Interviewer: An isoleucine in a helix of the target, a Clostridium N-acetylmuramoyl-L-alanine amidase, lies against both helices of a small binder.

The target's sequence is: MSKYLLDMGHCLKGFDTGTQGYGKTEQECTREVGYKVKSKLEALGHTVIIVSCDSANSVIESLAYRVDTANRIGGDLYIAIHLNSGGGFGTEIYTYNAKVFTEASNILKNFVSLGLTDRGIKDGSHLYVIHNTKMKSLLVECCFMDSKNDMNIYDADKMSDAIVLGLTGKLPNTTISTPFAFKKTVIITATNGLNCRQTPISGAIIKTFKKGDVVTYVELDSSKKWGKLVTSKFTGWICLEYTK

The starting binder's is: FRYFRRPFRGRDRRELMREFLRELRSFLRLMRRSTTGEEKRRLMRMFMEIAGEFFMAMFNDED

Designer: That residue is the target's Ile60. All structures and binding effects here are computed, not measured, and may be mistaken.

Interviewer: The binder's Leu30, in the first helix, rests on Ile60. What's alanine in place of Leu30 likely to do to binding?

Designer: Likely diminish it greatly. No reliable bound structure emerges. Alanine is probably too short to cover Ile60.

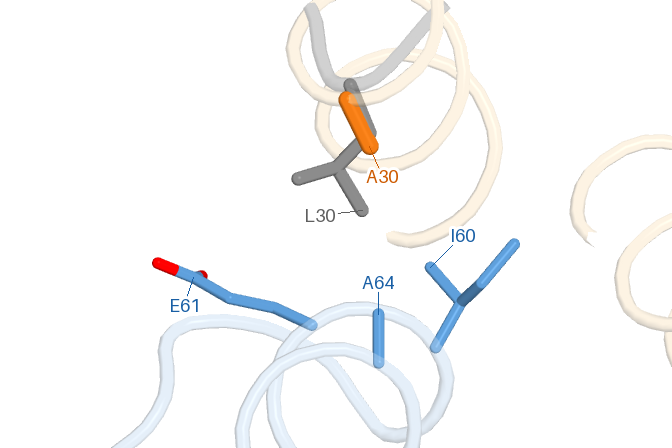
Alanine in place of Leu30 near the target's Ile60, Glu61 and Ala64, with the old side chain gray, the new orange and target residues blue. Throughout, dashed lines are the polar contacts of just the one model drawn; some don't hold up in repeat predictions, and the text doesn't count them.

Interviewer: The binder's loop residue Phe1 grazes the target's His126. In the first helix, Glu23 hydrogen-bonds to the backbone of Val59 and Ile60, and Ser26 to Ser58. Where does a variant with histidine in place of Phe1, leucine in place of Glu23, aspartate in place of Ser26 and valine in place of Leu30 land relative to the running best?

Designer: Far below it, by prediction, with no dependable pose. Leucine's side chain cannot hydrogen-bond, but no substitution can be blamed individually.

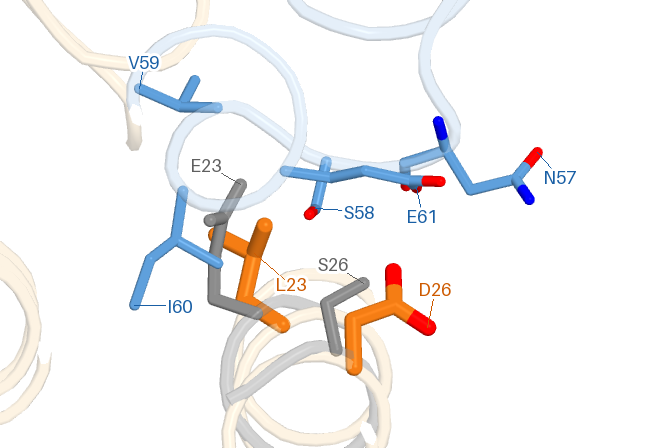
Leucine in place of Glu23 and aspartate in place of Ser26, overlaid on the earlier pose beside target residues Asn57 to Glu61.

Interviewer: How would binding shift with leucine in place of Phe1 and glutamine in place of Glu23?

Designer: It would likely weaken sharply. The binder again finds no convincing placement, and either change could contribute.

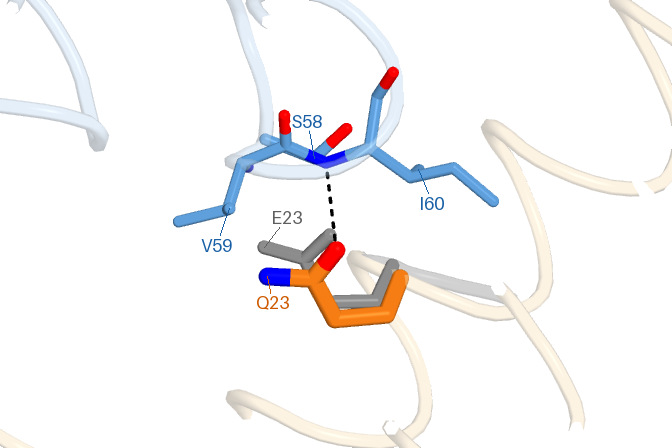
Glutamine in place of Glu23, with the target's Ser58, Val59 and Ile60.

Interviewer: Glu23 also lies against the target's Ser58 and Val59. What's glutamine in place of Glu23 likely to do alone?

Designer: Likely diminish binding, though less severely. Glutamine keeps the backbone hydrogen bonds but loses the packing on Val59. Backbone NH groups at the start of a helix welcome negative charge, which may explain the preference for glutamate.

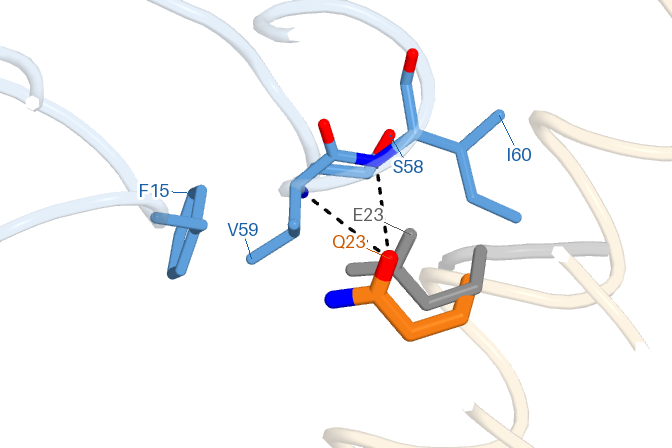
Glutamine in place of Glu23, near the target's Phe15, Ser58, Val59 and Ile60.

Interviewer: The binder's loop residue Tyr3 sits against the target's Leu63, His82, Val129 and Leu139. In the second helix, Arg45 hydrogen-bonds to His131, and Met46 covers Ile60, Leu63, Ala64 and Tyr128. Where does a variant land with histidine in place of Phe1, tryptophan in place of Tyr3, glutamine in place of Arg45 and proline in place of Met46?

Designer: Below the running best, as modelled. Trp3 meets the target's Leu63, Leu127 and Tyr128, Gln45 bonds to the His126 backbone, and Pro46 retains only Tyr128. Proline loses hydrophobic coverage and can distort a helix, making it a plausible but unproven cause.

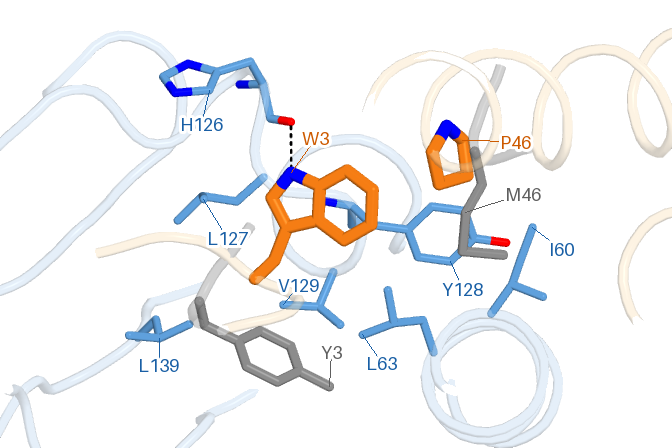
Tryptophan in place of Tyr3 and proline in place of Met46, around the target's Ile60, Leu63 and Tyr128.

Interviewer: How would binding shift with glutamine in place of Phe1 and tryptophan in place of Tyr3?

Designer: It would probably not shift. Gln1 brushes the target's Tyr94, while Trp3 trades tyrosine's partners for His126. This loop seems able to settle in different ways. The starting design remains the running best.

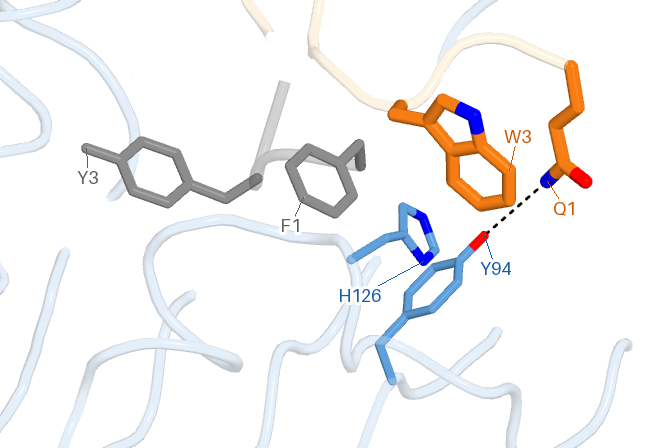
Glutamine in place of Phe1 and tryptophan in place of Tyr3, with the target's Tyr94 and His126.

Interviewer: The binder's Glu38, in the second helix, forms a salt bridge with the target's Lys134. What's phenylalanine in place of Glu38 likely to do?

Designer: Likely diminish binding. The ring finds no lasting partner, and new contacts from the binder's loop apparently fail to compensate. This spot seems to suit a polar side chain.

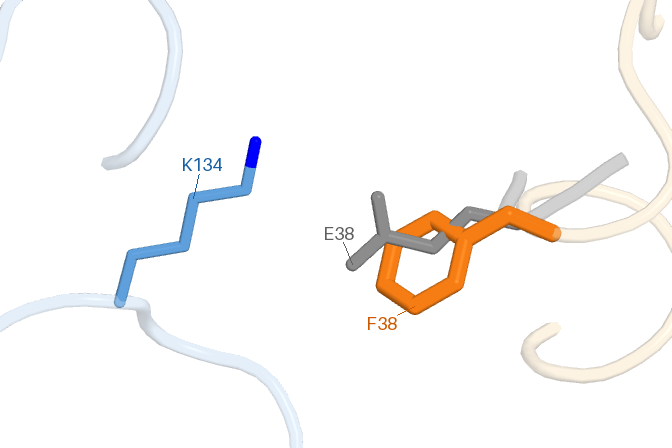
Phenylalanine in place of Glu38, with the target's Lys134.

Interviewer: The binder's Arg2 only skims the target's Leu127, while Met46 lies on the Ile60 patch. Where does a variant with lysine in place of Arg2 and leucine in place of Met46 land?

Designer: Above the running best in the predictions, so both carry forward. Lys2 forms salt bridges with the target's Glu92 and Glu141 and lies against Tyr94 and Leu127. Leu46 keeps Ile60, Leu63 and Tyr128. Charge pairing or a less flexible hydrophobic side chain could each help.

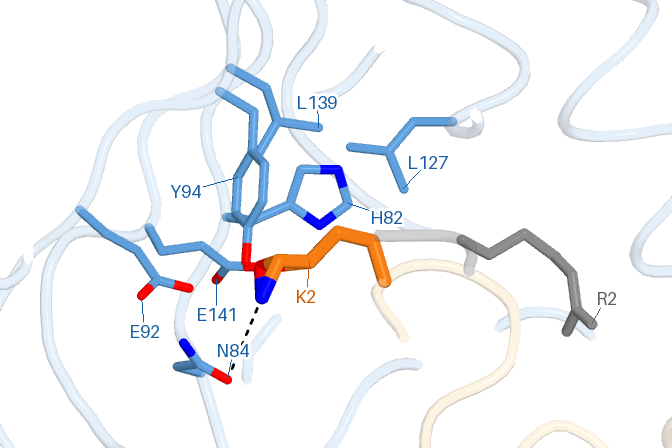
Lysine in place of Arg2, among the target's Glu92, Tyr94, Leu127 and Glu141.

Interviewer: Glu23 still bonds to the target's Val59 and Ile60 backbone. How would binding shift with tryptophan in place of Glu23?

Designer: It would likely weaken greatly, with no trustworthy pose. A bulky ring presumably cannot replace a carboxylate accepting those hydrogen bonds.

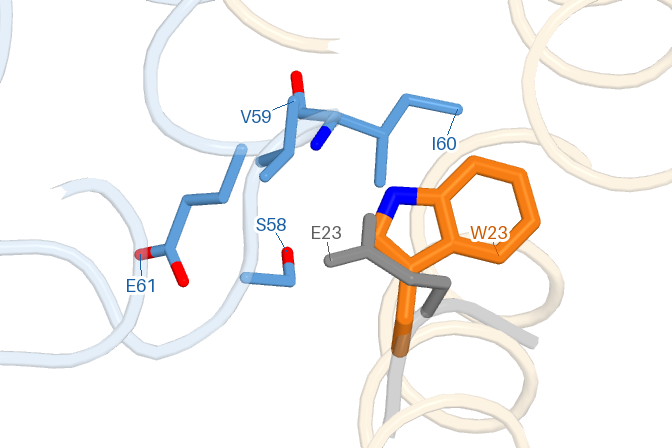
Tryptophan in place of Glu23, overlaid on the earlier pose beside the target's Ser58, Val59, Ile60 and Glu61.

Interviewer: The binder's Ile50, in the second helix, touches the target's Ile60. What's phenylalanine in place of Ile50 likely to do?

Designer: Likely diminish binding. Phe50 makes no stable contact with the target, suggesting that shape matters here as well as hydrophobicity.

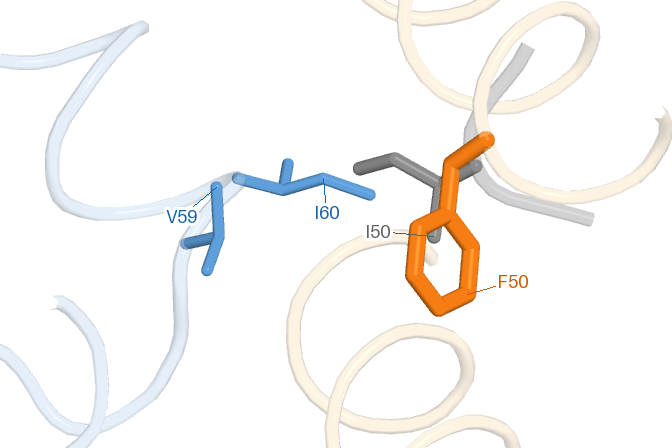
Phenylalanine in place of Ile50, near the target's Val59 and Ile60.

Interviewer: The binder's Arg45 now has no regular partner, and Leu46 touches the target's Ile60, Leu63 and Tyr128. Where does a variant with glutamate in place of Arg45 and alanine in place of Leu46 land?

Designer: Below the running best, by prediction. Glu45 gains a hydrogen bond to the target's His131, but Ala46 no longer reaches Leu63, and the binder's Arg5 loses a salt bridge to the target's Glu26. Thinner packing may be responsible, though this trial doesn't isolate it.

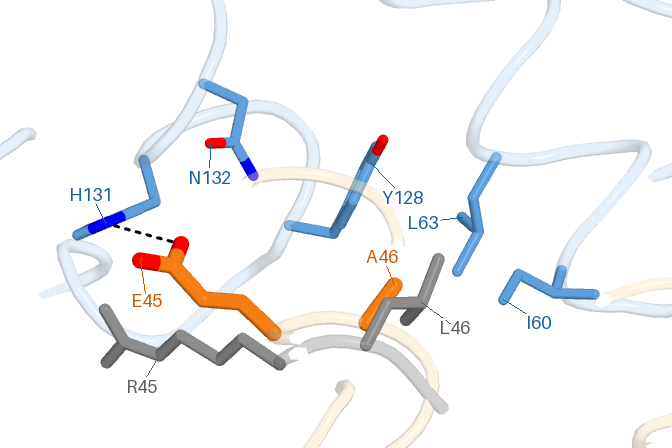
Glutamate in place of Arg45 and alanine in place of Leu46, near the target's Ile60, Leu63, Tyr128 and His131.

Interviewer: The binder's Arg42, in the second helix, forms a salt bridge with the target's Asp68 and leans on Asn132. How would binding shift with serine in place of Arg42?

Designer: It would probably strengthen, and this becomes the running best. Ser42 sits against the target's His131 and hydrogen-bonds to Asn132. The binder's Ser26 gains Ile60, Leu30 gains Ala64, and Glu38 bonds to His131, although Arg5 loses polar contacts. The smaller side chain may let the helices settle closer.

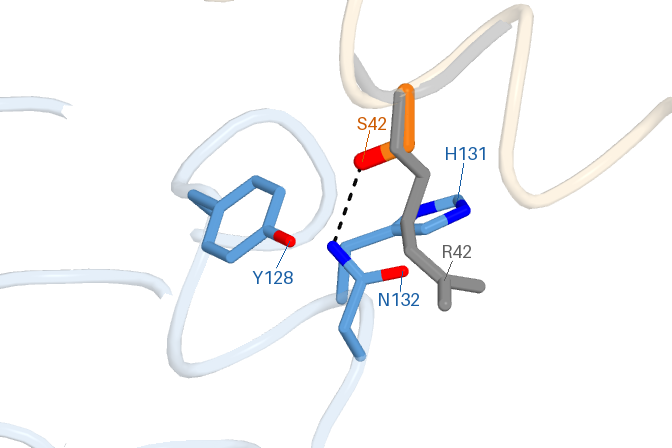
Serine in place of Arg42, with the target's Tyr128, His131 and Asn132.

Interviewer: The binder's Phe1 now touches the target's Leu127, Lys2 touches Tyr94, Leu139 and Glu141, Arg22 touches Phe15, and Ser26 bonds to Ser58. What are methionine in place of Phe1, proline in place of Lys2, isoleucine in place of Arg22 and alanine in place of Ser26 likely to do?

Designer: Likely nothing, and they aren't kept. Pro2 loses contact, but Met1's backbone bonds to the target's Asn84, Ile22 meets Phe15 and Asn57, and Ala26 meets Ile60 and Glu61. Gains and losses may cancel.

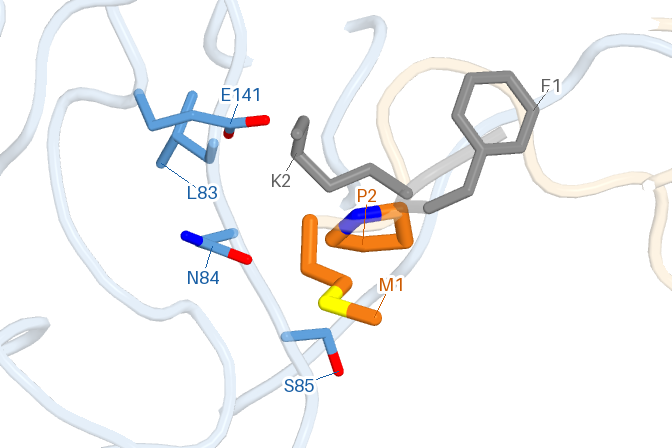
Methionine in place of Phe1 and proline in place of Lys2, near the target's Asn84 and Glu141.

Interviewer: The binder's Tyr3 touches the target's Leu63 and His82, its loop residue Arg9 bonds to Thr17 and Gly18, Glu38 bonds to His131, and Arg45 touches His126. Where does a variant land with phenylalanine in place of Tyr3, aspartate in place of Arg9, aspartate in place of Glu38 and leucine in place of Arg45?

Designer: On par with the running best, as computed, so nothing carries forward. Phe3 moves to the target's Leu127, Asp38 keeps the His131 bond, and Asp9 and Leu45 lose contact. Those arginine contacts appear dispensable in this combination.

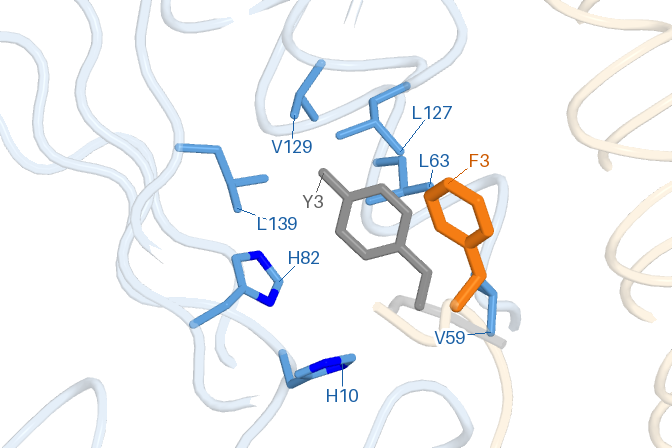
Phenylalanine in place of Tyr3, near the target's Leu63, His82 and Leu127.

Interviewer: The binder's Arg6, in the loop, and Glu19, in the first helix, have no consistent partners. How would binding shift with phenylalanine in place of Arg6, glutamine in place of Glu19, and again aspartate in place of both Arg9 and Glu38?

Designer: It would probably strengthen, and all four are kept. Gln19 lies against the target's Phe15, and Asp38 both bonds to and nestles against His131. Phe6 and Asp9 make no lasting contact. The added packing may help, but the credit can't be divided.

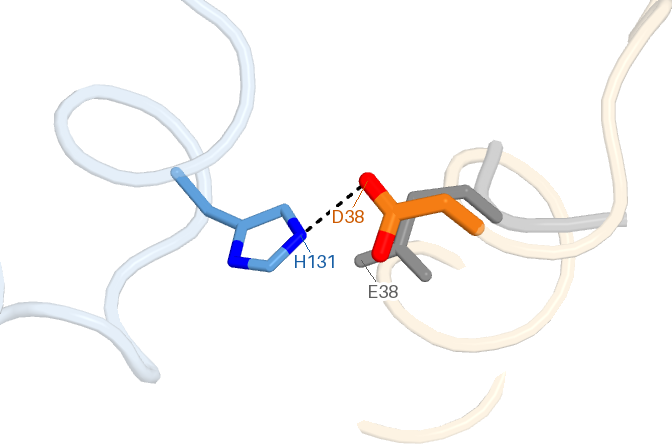
Aspartate in place of Glu38, with the target's His131.

Interviewer: The binder's Glu23 keeps its backbone bonds, Leu30 covers the target's Ile60 and Ala64, Glu39 grazes Asn132, and Glu49 has no steady partner. What are glutamine in place of Glu23, isoleucine in place of Leu30, aspartate in place of Glu39 and tyrosine in place of Glu49 likely to do?

Designer: Likely diminish binding greatly. Gln23 retains its contacts, but Ile30 only skims the target's Ile60 and Ala64. Asp39 and Tyr49 gain nothing. Glutamine was already unfavorable alone, and looser packing at position 30 may compound that.

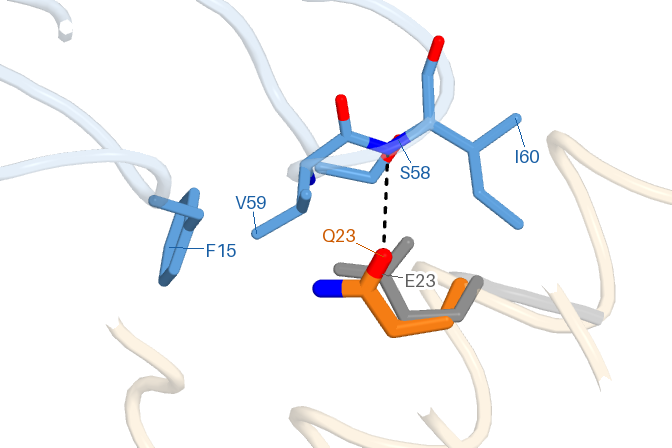
Glutamine in place of Glu23, beside the target's Phe15, Ser58, Val59 and Ile60.

Interviewer: Which design comes out best overall?

Designer: The one carrying Lys2, Phe6, Asp9, Gln19, Asp38, Ser42 and Leu46. It is predicted to bind far better than the start, with a confidently modelled interface.

Its sequence is: FKYFRFPFDGRDRRELMRQFLRELRSFLRLMRRSTTGDEKRSLMRLFMEIAGEFFMAMFNDED

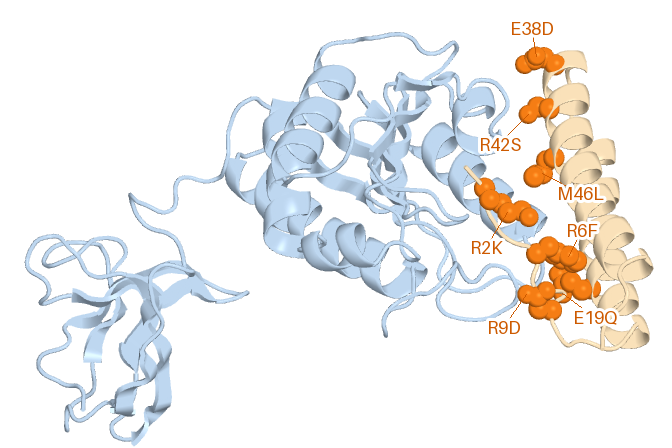
The final complex, with the target pale blue, the binder pale orange and side chains differing from the start as orange spheres.

Interviewer: What does this target want from a binder?

Designer: The predictions favor a fitted hydrophobic cover for the target's Ile60, made by the binder's Leu30, Leu46, Phe47 and Ile50, with Glu23 bonding to the backbone of Val59 and Ile60. Near the target's His131 and Asn132, they favor a small polar residue at binder position 42 and an acidic one at 38. The binder's Phe1 and Tyr3 pack around the target's Leu127, though that loop appears more tolerant. They argue against replacing Glu23, even with glutamine, shrinking Leu30, or putting phenylalanine at 38 or 50. Alanine and proline at 46 also look risky, although neither appears alone.